The target is the ubiquinol-cytochrome C chaperone from Hyphomicrobiales.

Target sequence: MRAPEPPLQLYEAIVAQARQPVFYTDFAVADDVEGRFEMIVMHLVLVLDRMQQLGDEGRAAGQSLFNLFFRDMDRSLREMGTGDLVVPKRIRKMAENVYGRADVYRAALAAEDMVALASAVERNVRPAAPGAAEGLARYMSENCRALRSHDFDALAQGRIDWVTPATMASA

Starting minibinder sequence: MTKKEHLEEQKENLEKAEKALEEYKKTKDEYEKAEAAYEIIRAVSSVFMFGFLFGGSDDDDEVDELYSKLKALAEELEAASPD

Modelled complex:
């Protein structure tokens, strides 16, 4: 059996959610290349973590999803005018950042350690609104829980019921 | 595709990365150097994600060894690069 096709619909769902204006207005994440990258990585890690739990089929599709993300990083840099000779150095730094985020976010989510998760969000995403790092950490944890109800077919079709982000804990 | 088949695929990535590093060191053409560097980074990234998705329970030693070898290759590339 050939490797599964990249889950383009899933990747597009991740990007679409990461671009929701609320993150850049209410949470005051910087609306620039770096802030948008951090939000894509945040959502990517949540989905990859779920796919890891869906057996070898899910893990294989997760590999394909990451490969698609990797190619998108390359394409985006070149479209912004990054020279061909510079792209490998830039891609290396971006990839290393993804590895660090993936490890830290997954560890904090698995431990249900909200303090560690909020601290990682503060360092990586640096949302400027008061309480925003804690709000994003809750958003991540709630999505981690919500994703447990999503099977492989739902994810492959990009059918994700994302949690509505809020800067304040609901009463 | 099984975890074992994916592991063999990542061993092939290690071989590709090793060959790309040799090309990086041999060639004087800057575009060929950049292409080789890109292949090494792609392979390291692929192996990292394999570990992220498939690691954490059984046969972690083999995954860890593979990842260590590719990280060493990435460090060799950095040392061979002025930047």

All structures and effects on binding described here are computed, and none has been checked by experiment.

## Design 1: A34W

A34, on the binder's second helix, rests against the target's L85. The mutation A34W replaces its methyl group with a large indole ring.

Predicted affinity for the A34W variant goes down sharply. The modeling no longer settles on a reliable placement of the binder, so new contacts cannot be assigned. A likely reason is that the helix lies too close to L85 to admit the ring. The starting design remains the running best.

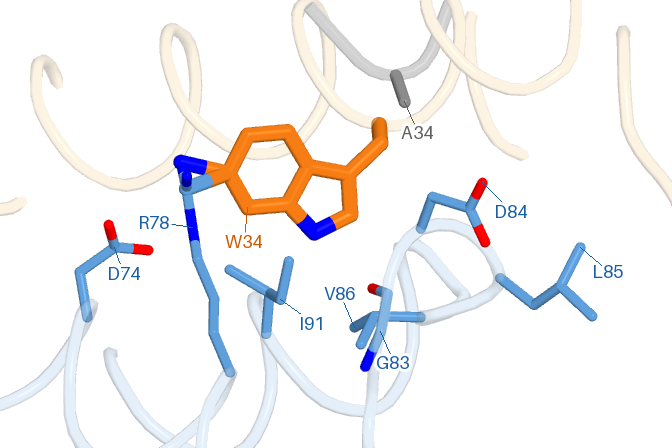
A34W near target residues D84, L85 and V86, with the old side chain in gray, the new one in orange and the target's residues in blue. Each close-up shows one of several predicted models, with close polar atoms joined by dashes; the text goes by what most predictions agree on, which may be fewer bonds.

## Design 2: D83N

D83, the binder's last residue, lies in a loop and touches the target's K89. D83N removes the side chain's negative charge while keeping its shape.

With D83N, predicted binding comes out about equal to that of the running best. N83 forms a hydrogen bond to K89 through its backbone. The aspartate had no salt bridge to lose, which may be why its charge seems dispensable. The mutation is not kept.

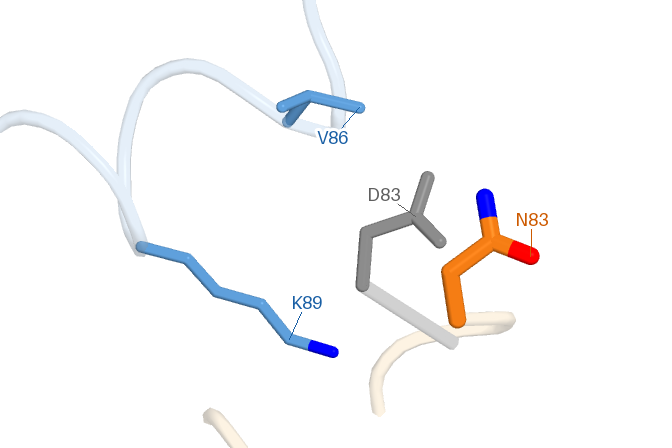
D83N beside target residues V86 and K89, with the old binder laid onto the new pose.

## Design 3: L53H

On the binder's second helix, L53 nestles among the target's L48, Q52, R59, G62 and Q63, and its backbone hydrogen-bonds to R59. L53H puts a polar ring in its place.

Grafting L53H onto the running best greatly loosens its predicted grip on the target. The binder's position becomes uncertain. Leucine probably fits closely against L48 and the nonpolar stems of the surrounding side chains, and a flat, polar imidazole would match that surface poorly. L53 stays.

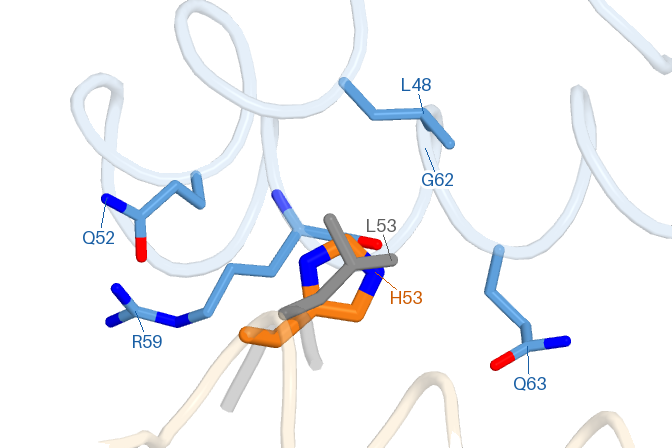
L53H among target residues L48, Q52, R59, G62 and Q63.

## Design 4: L53F

L53F changes the same binder leucine, lodged between the target's L48, Q52, R59, G62 and Q63, to a larger residue that is still hydrophobic.

Under L53F, the interface with the target is expected to become much weaker. Again there is no dependable model of the complex. Since a polar ring and a nonpolar ring both fare badly, shape is the likelier explanation: this site seems to suit leucine's branched side chain. The running best is unchanged.

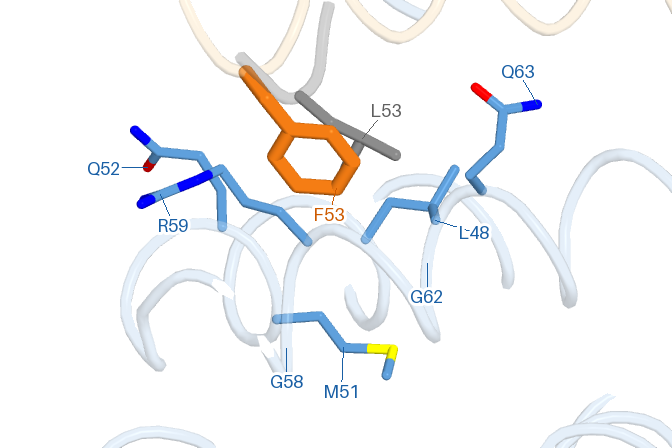
L53F with nearby target residues, including L48, Q52, R59 and Q63.

## Design 5: A34T

The binder's A34, which touches the target's L85, now becomes threonine. A34T adds a methyl and a hydroxyl group.

Predicted affinity for the A34T variant falls steeply, and the binder cannot be placed with any certainty. Even this modest addition may be more than the space allows. Threonine also branches close to the backbone and favors helices less than alanine does, which could add to the cost. A34 is retained.

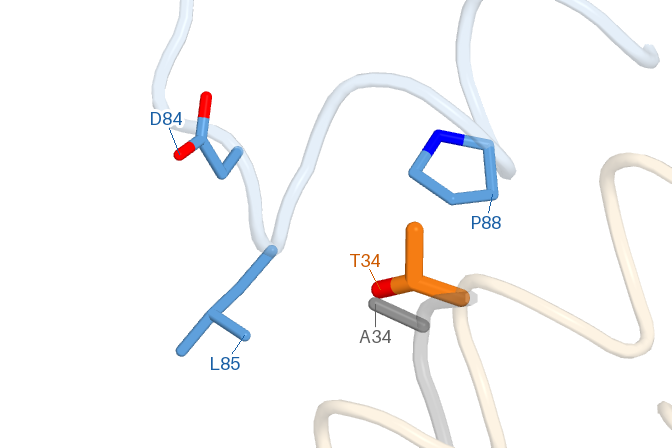
A34T near target residues D84, L85 and P88, with the variant laid onto the earlier design's pose.

## Design 6: E75Q

E75 lies on the binder's third helix and has no consistent contact with the target. E75Q swaps its carboxylate for a neutral amide.

With E75Q, computed binding is roughly level with the running best. Q75 finds no lasting partner either, so the position probably has little part in recognition. The starting design continues as the running best.

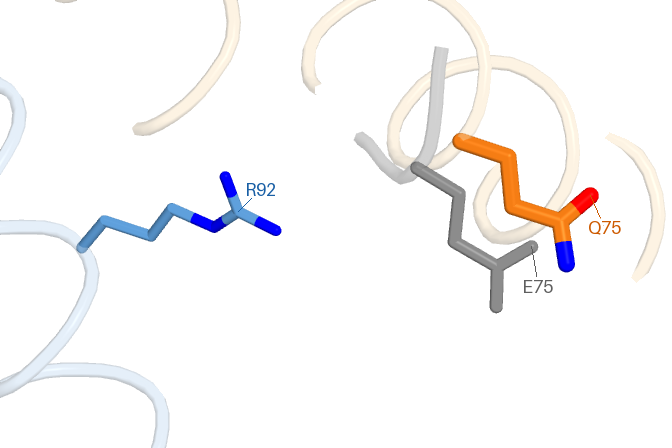
E75Q and the target's R92.

## Design 7: F54N

F54, near the end of the binder's second helix, leans on the target's R59. F54N trades the aromatic ring for a short, polar side chain.

Grafting F54N onto the running best improves its predicted grip on the target. N54 still lies against R59 and now also hydrogen-bonds to it. Asparagine can accept a hydrogen bond from arginine, so it plausibly suits this charged edge of the site better than a bulky hydrophobic ring. The F54N variant becomes the running best, and the following designs build on it.

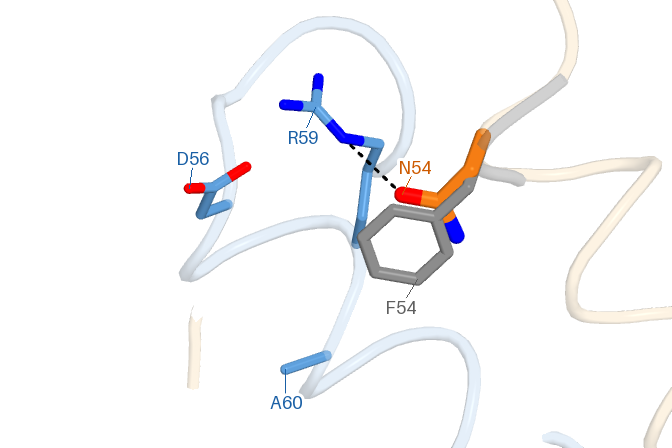
F54N beside target residues D56, R59 and A60.

## Design 8: Y38F

Y38, on the binder's second helix, contacts the target's F70 and D74. Y38F removes only its hydroxyl group.

Under Y38F, the modeled interface becomes weaker. F38 touches the same target residues, while farther along the helix the binder's L53 loses touch with the target's Q52. These contacts do not clearly explain the decline. The hydroxyl may suit the polar surroundings of D74, although no hydrogen bond between them is identified. Y38 stays.

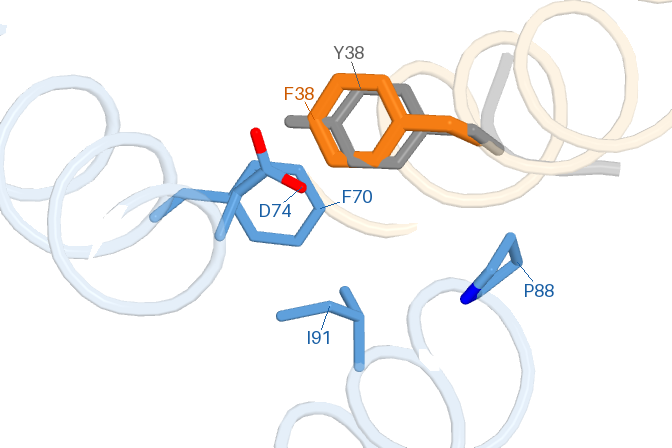
Y38F with target residues F70, D74, P88 and I91.

## Design 9: P82E

P82, in the binder's terminal loop, only grazes the target's K89. P82E replaces the rigid proline with a flexible, acidic residue.

Predicted affinity for the P82E variant stays about the same. E82 makes no persistent contact, perhaps because the chain end is too mobile to hold it beside the lysine. Elsewhere, the binder's E35 gains a salt bridge to the target's R78, and the binder's L53 parts from the target's Q52, with no evident net effect. The mutation is not carried forward.

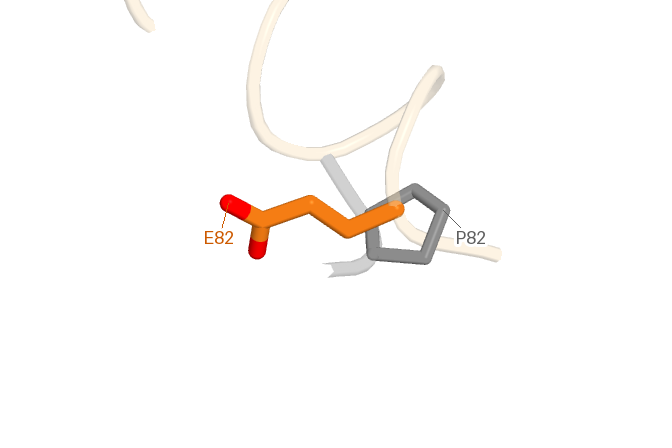
P82E, with no target residue close enough to be drawn.

## Design 10: R42K

R42, midway along the binder's second helix, lies against the target's F70. R42K keeps the positive charge but changes the group that carries it.

With R42K, predicted binding comes out weaker than for the running best. K42 still reaches F70, so the contacts alone do not account for the difference. Arginine's flat guanidinium group can lie broadly against an aromatic ring, and lysine's compact amino group may be a poorer substitute. R42 is retained.

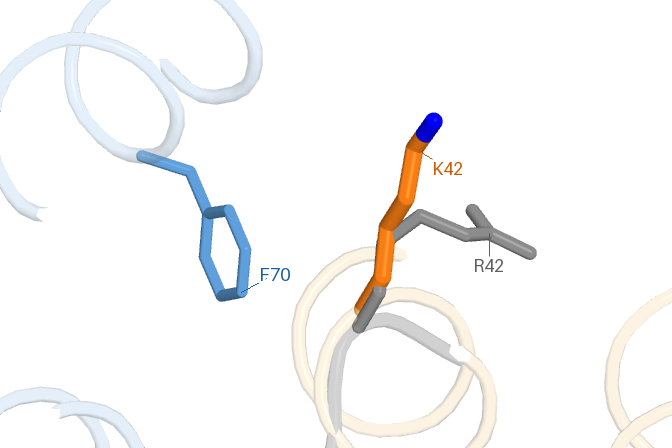
R42K next to the target's F70.

## Design 11: S45Q

The binder's S45, also on the second helix, sits against the target's F66, F70 and Y99. Both its side chain and its backbone hydrogen-bond to Y99. S45Q introduces a longer polar residue.

Grafting S45Q onto the running best loosens its predicted grip considerably. Q45 keeps the contacts with F66 and F70 and the backbone bond to Y99. Its side chain, however, leaves Y99 and hydrogen-bonds to the target's N67 instead. Serine seems to be the size that fits among these aromatic rings while bonding to Y99, and the new bond evidently does not compensate. S45 stays.

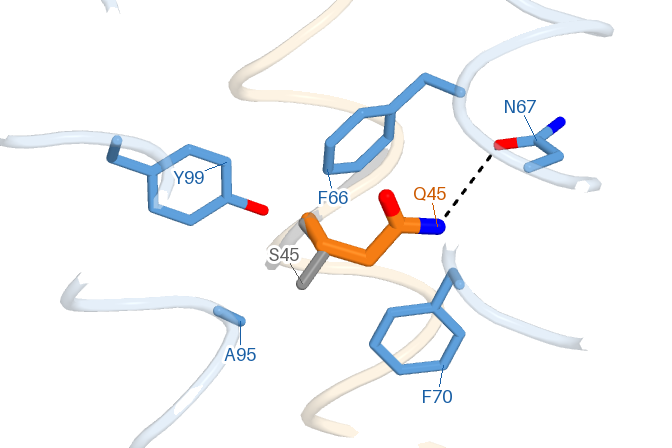
S45Q among target residues F66, N67, F70, A95 and Y99.

## Design 12: S45W

S45W places an aromatic side chain at the same binder position, where serine touches the target's F66 and F70 and hydrogen-bonds to its Y99.

Under S45W, the interface is predicted to become far weaker. W45 reaches the target's F37, F66, F69, M73 and V98, but the bonds to Y99 disappear and the binder shifts. Its V44 gains contact with the target's A95, and its F52 with the target's V45 and L48. Meanwhile, binder residues E30, A37 and I41 separate from the target's L85, P88 and R92, respectively.

Making room for the ring apparently displaces the helix, so a hydrophobic gain in one place costs contacts along its length. The mutation is discarded.

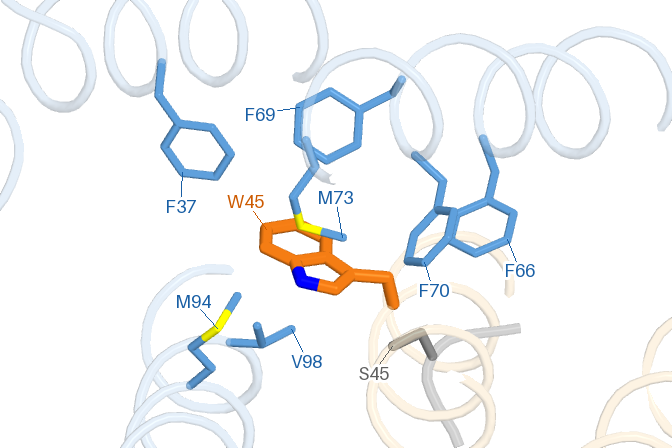
S45W with surrounding target residues, including F37, F66, F69, M73 and V98.

## Design 13: A34W with N54 present

In the running best, the binder's A34 touches the target's P88 as well as L85. A34W is now made in this background.

Predicted affinity for the A34W variant drops sharply, as it did in the starting design, and no trustworthy binding arrangement emerges. N54 lies at the far end of the helix and presumably does nothing to relieve crowding here. The alanine stays.

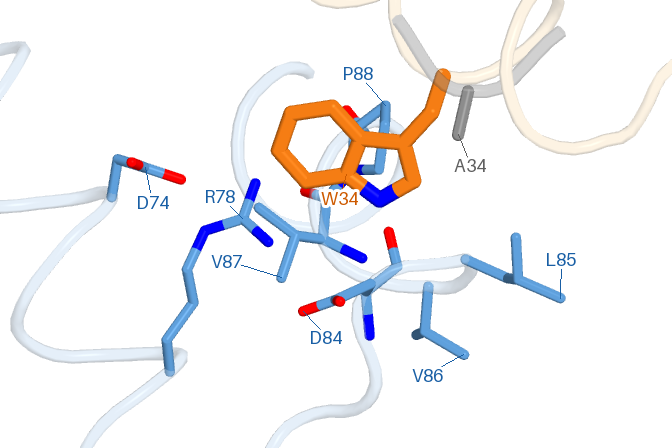
A34W near target residues D84, L85 and P88, with the variant laid onto the earlier design's pose.

## Design 14: Y67F

Y67, on the binder's third helix, just brushes the target's Y99. Y67F takes away its hydroxyl group.

With Y67F, modeled binding comes out close to that of the running best. F67 has no stable contact with the target. Elsewhere, the binder's Y38 picks up the target's P88, and the binder's L53 loses the target's L48. The same chemical change was costly at position 38, but this tyrosine is probably too peripheral for it to matter. The mutation is not adopted.

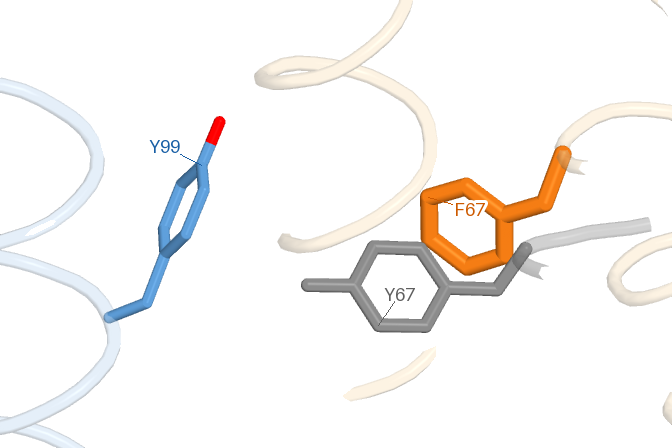
Y67F and the target's Y99.

## Design 15: R42M

R42M replaces the binder arginine that lies against the target's F70 with a long, uncharged side chain.

Grafting R42M onto the running best weakens its computed hold on the target. M42 still touches F70, but binder residues A37, Y38 and S45 lose contact with the target's P88, F70 and F66, respectively. Neither lysine's charge nor methionine's nonpolar chain replaces arginine, which suggests that the guanidinium group itself helps seat this stretch of helix. R42 stays.

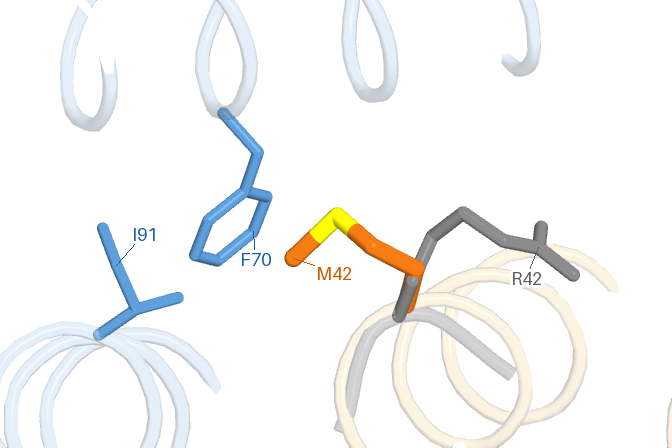
R42M with target residues F70 and I91.

## Design 16: A34K

A34K puts a long, flexible, positively charged residue where the binder's alanine meets the target's L85 and P88.

Under A34K, the interface is expected to become much weaker, and the modeling leaves the binder's placement unresolved. Tryptophan, threonine and lysine differ widely in chemistry, but all are larger than alanine. Lack of room is the simplest inference that covers them all. The running best keeps A34.

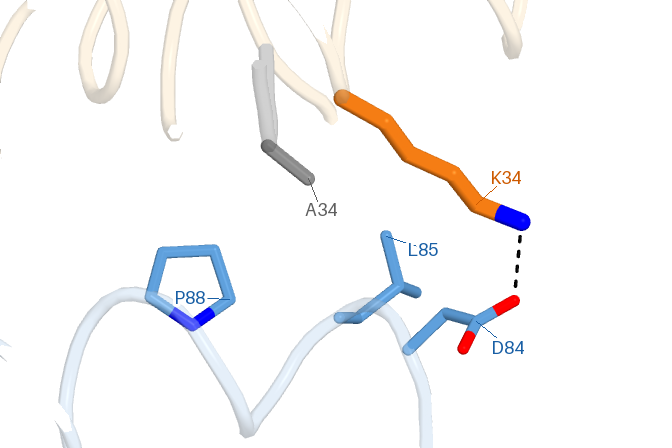
A34K near target residues D84, L85 and P88.

## Design 17: M49F

M49, on the binder's second helix, fits against the target's L48, Q63 and F66. M49F exchanges its flexible chain for a rigid aromatic ring.

Predicted affinity for the M49F variant goes down greatly, with no convincing model of the bound state. Methionine can bend to follow an irregular hydrophobic surface, and phenylalanine may be too broad and stiff for this one. M49 is retained.

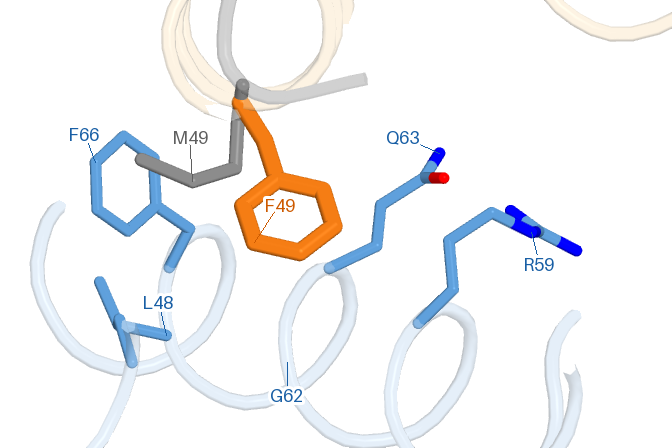
M49F among target residues L48, R59, G62, Q63 and F66.

## Design 18: F52W

F52, toward the end of the binder's second helix, contacts the target's A102 and R106, and its backbone hydrogen-bonds to R106. F52W enlarges the ring system and adds a hydrogen-bond donor.

With F52W, predicted binding comes out stronger than for the running best. W52 preserves the earlier interactions and extends to the target's V45, L48 and D49. It also hydrogen-bonds to the target's D103 and to the backbone of A102. This site appears to have both room for a larger ring and acceptors for the indole NH. F52W is kept alongside F54N.

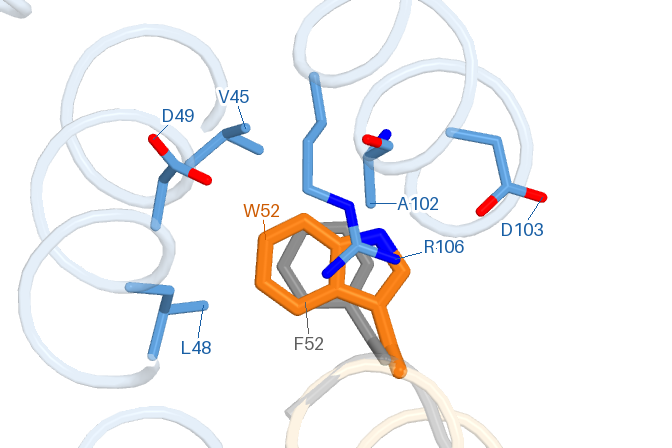
F52W among target residues V45, L48, D49, A102, D103 and R106.

## The final design

The best design overall carries F52W and F54N. It is predicted to bind far better than the starting design, and its interface is modeled with confidence.

Final sequence: MTKKEHLEEQKENLEKAEKALEEYKKTKDEYEKAEAAYEIIRAVSSVFMFGWLNGGSDDDDEVDELYSKLKALAEELEAASPD

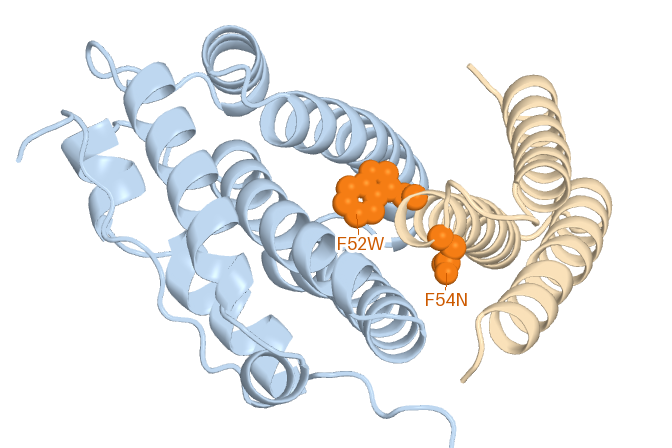
The whole final complex, with the target in pale blue, the binder in pale orange and the side chains that differ from the start as orange spheres.

## What this target wants from a binder

The predictions favor one closely fitted helix, the binder's second, running from the target's L85 and P88 past F70, F66 and Y99 to L48, R59 and R106. Near the end of that helix, they favor tryptophan at binder position 52, combining broad contact with hydrogen bonding, and asparagine at 54 as a polar partner for the target's R59.

Along the rest of the helix, they favor small residues where the fit seems tight: alanine at 34 against the target's L85 and P88, and serine at 45 bonded to its Y99. Positions 49 and 53, beside the target's L48, do best with the nonaromatic hydrophobic chains of methionine and leucine. Around the target's F70, tyrosine is preferred to phenylalanine at 38, and arginine to lysine or methionine at 42. The binder's I41, S46, F48 and E78 also contact the target, but they were not varied, so their preferences are unknown.

The changes to avoid, by these predictions, are added bulk at 34 or 45 and rings at 49 or 53. The mutations at peripheral positions 67, 75, 82 and 83 make little difference to computed binding.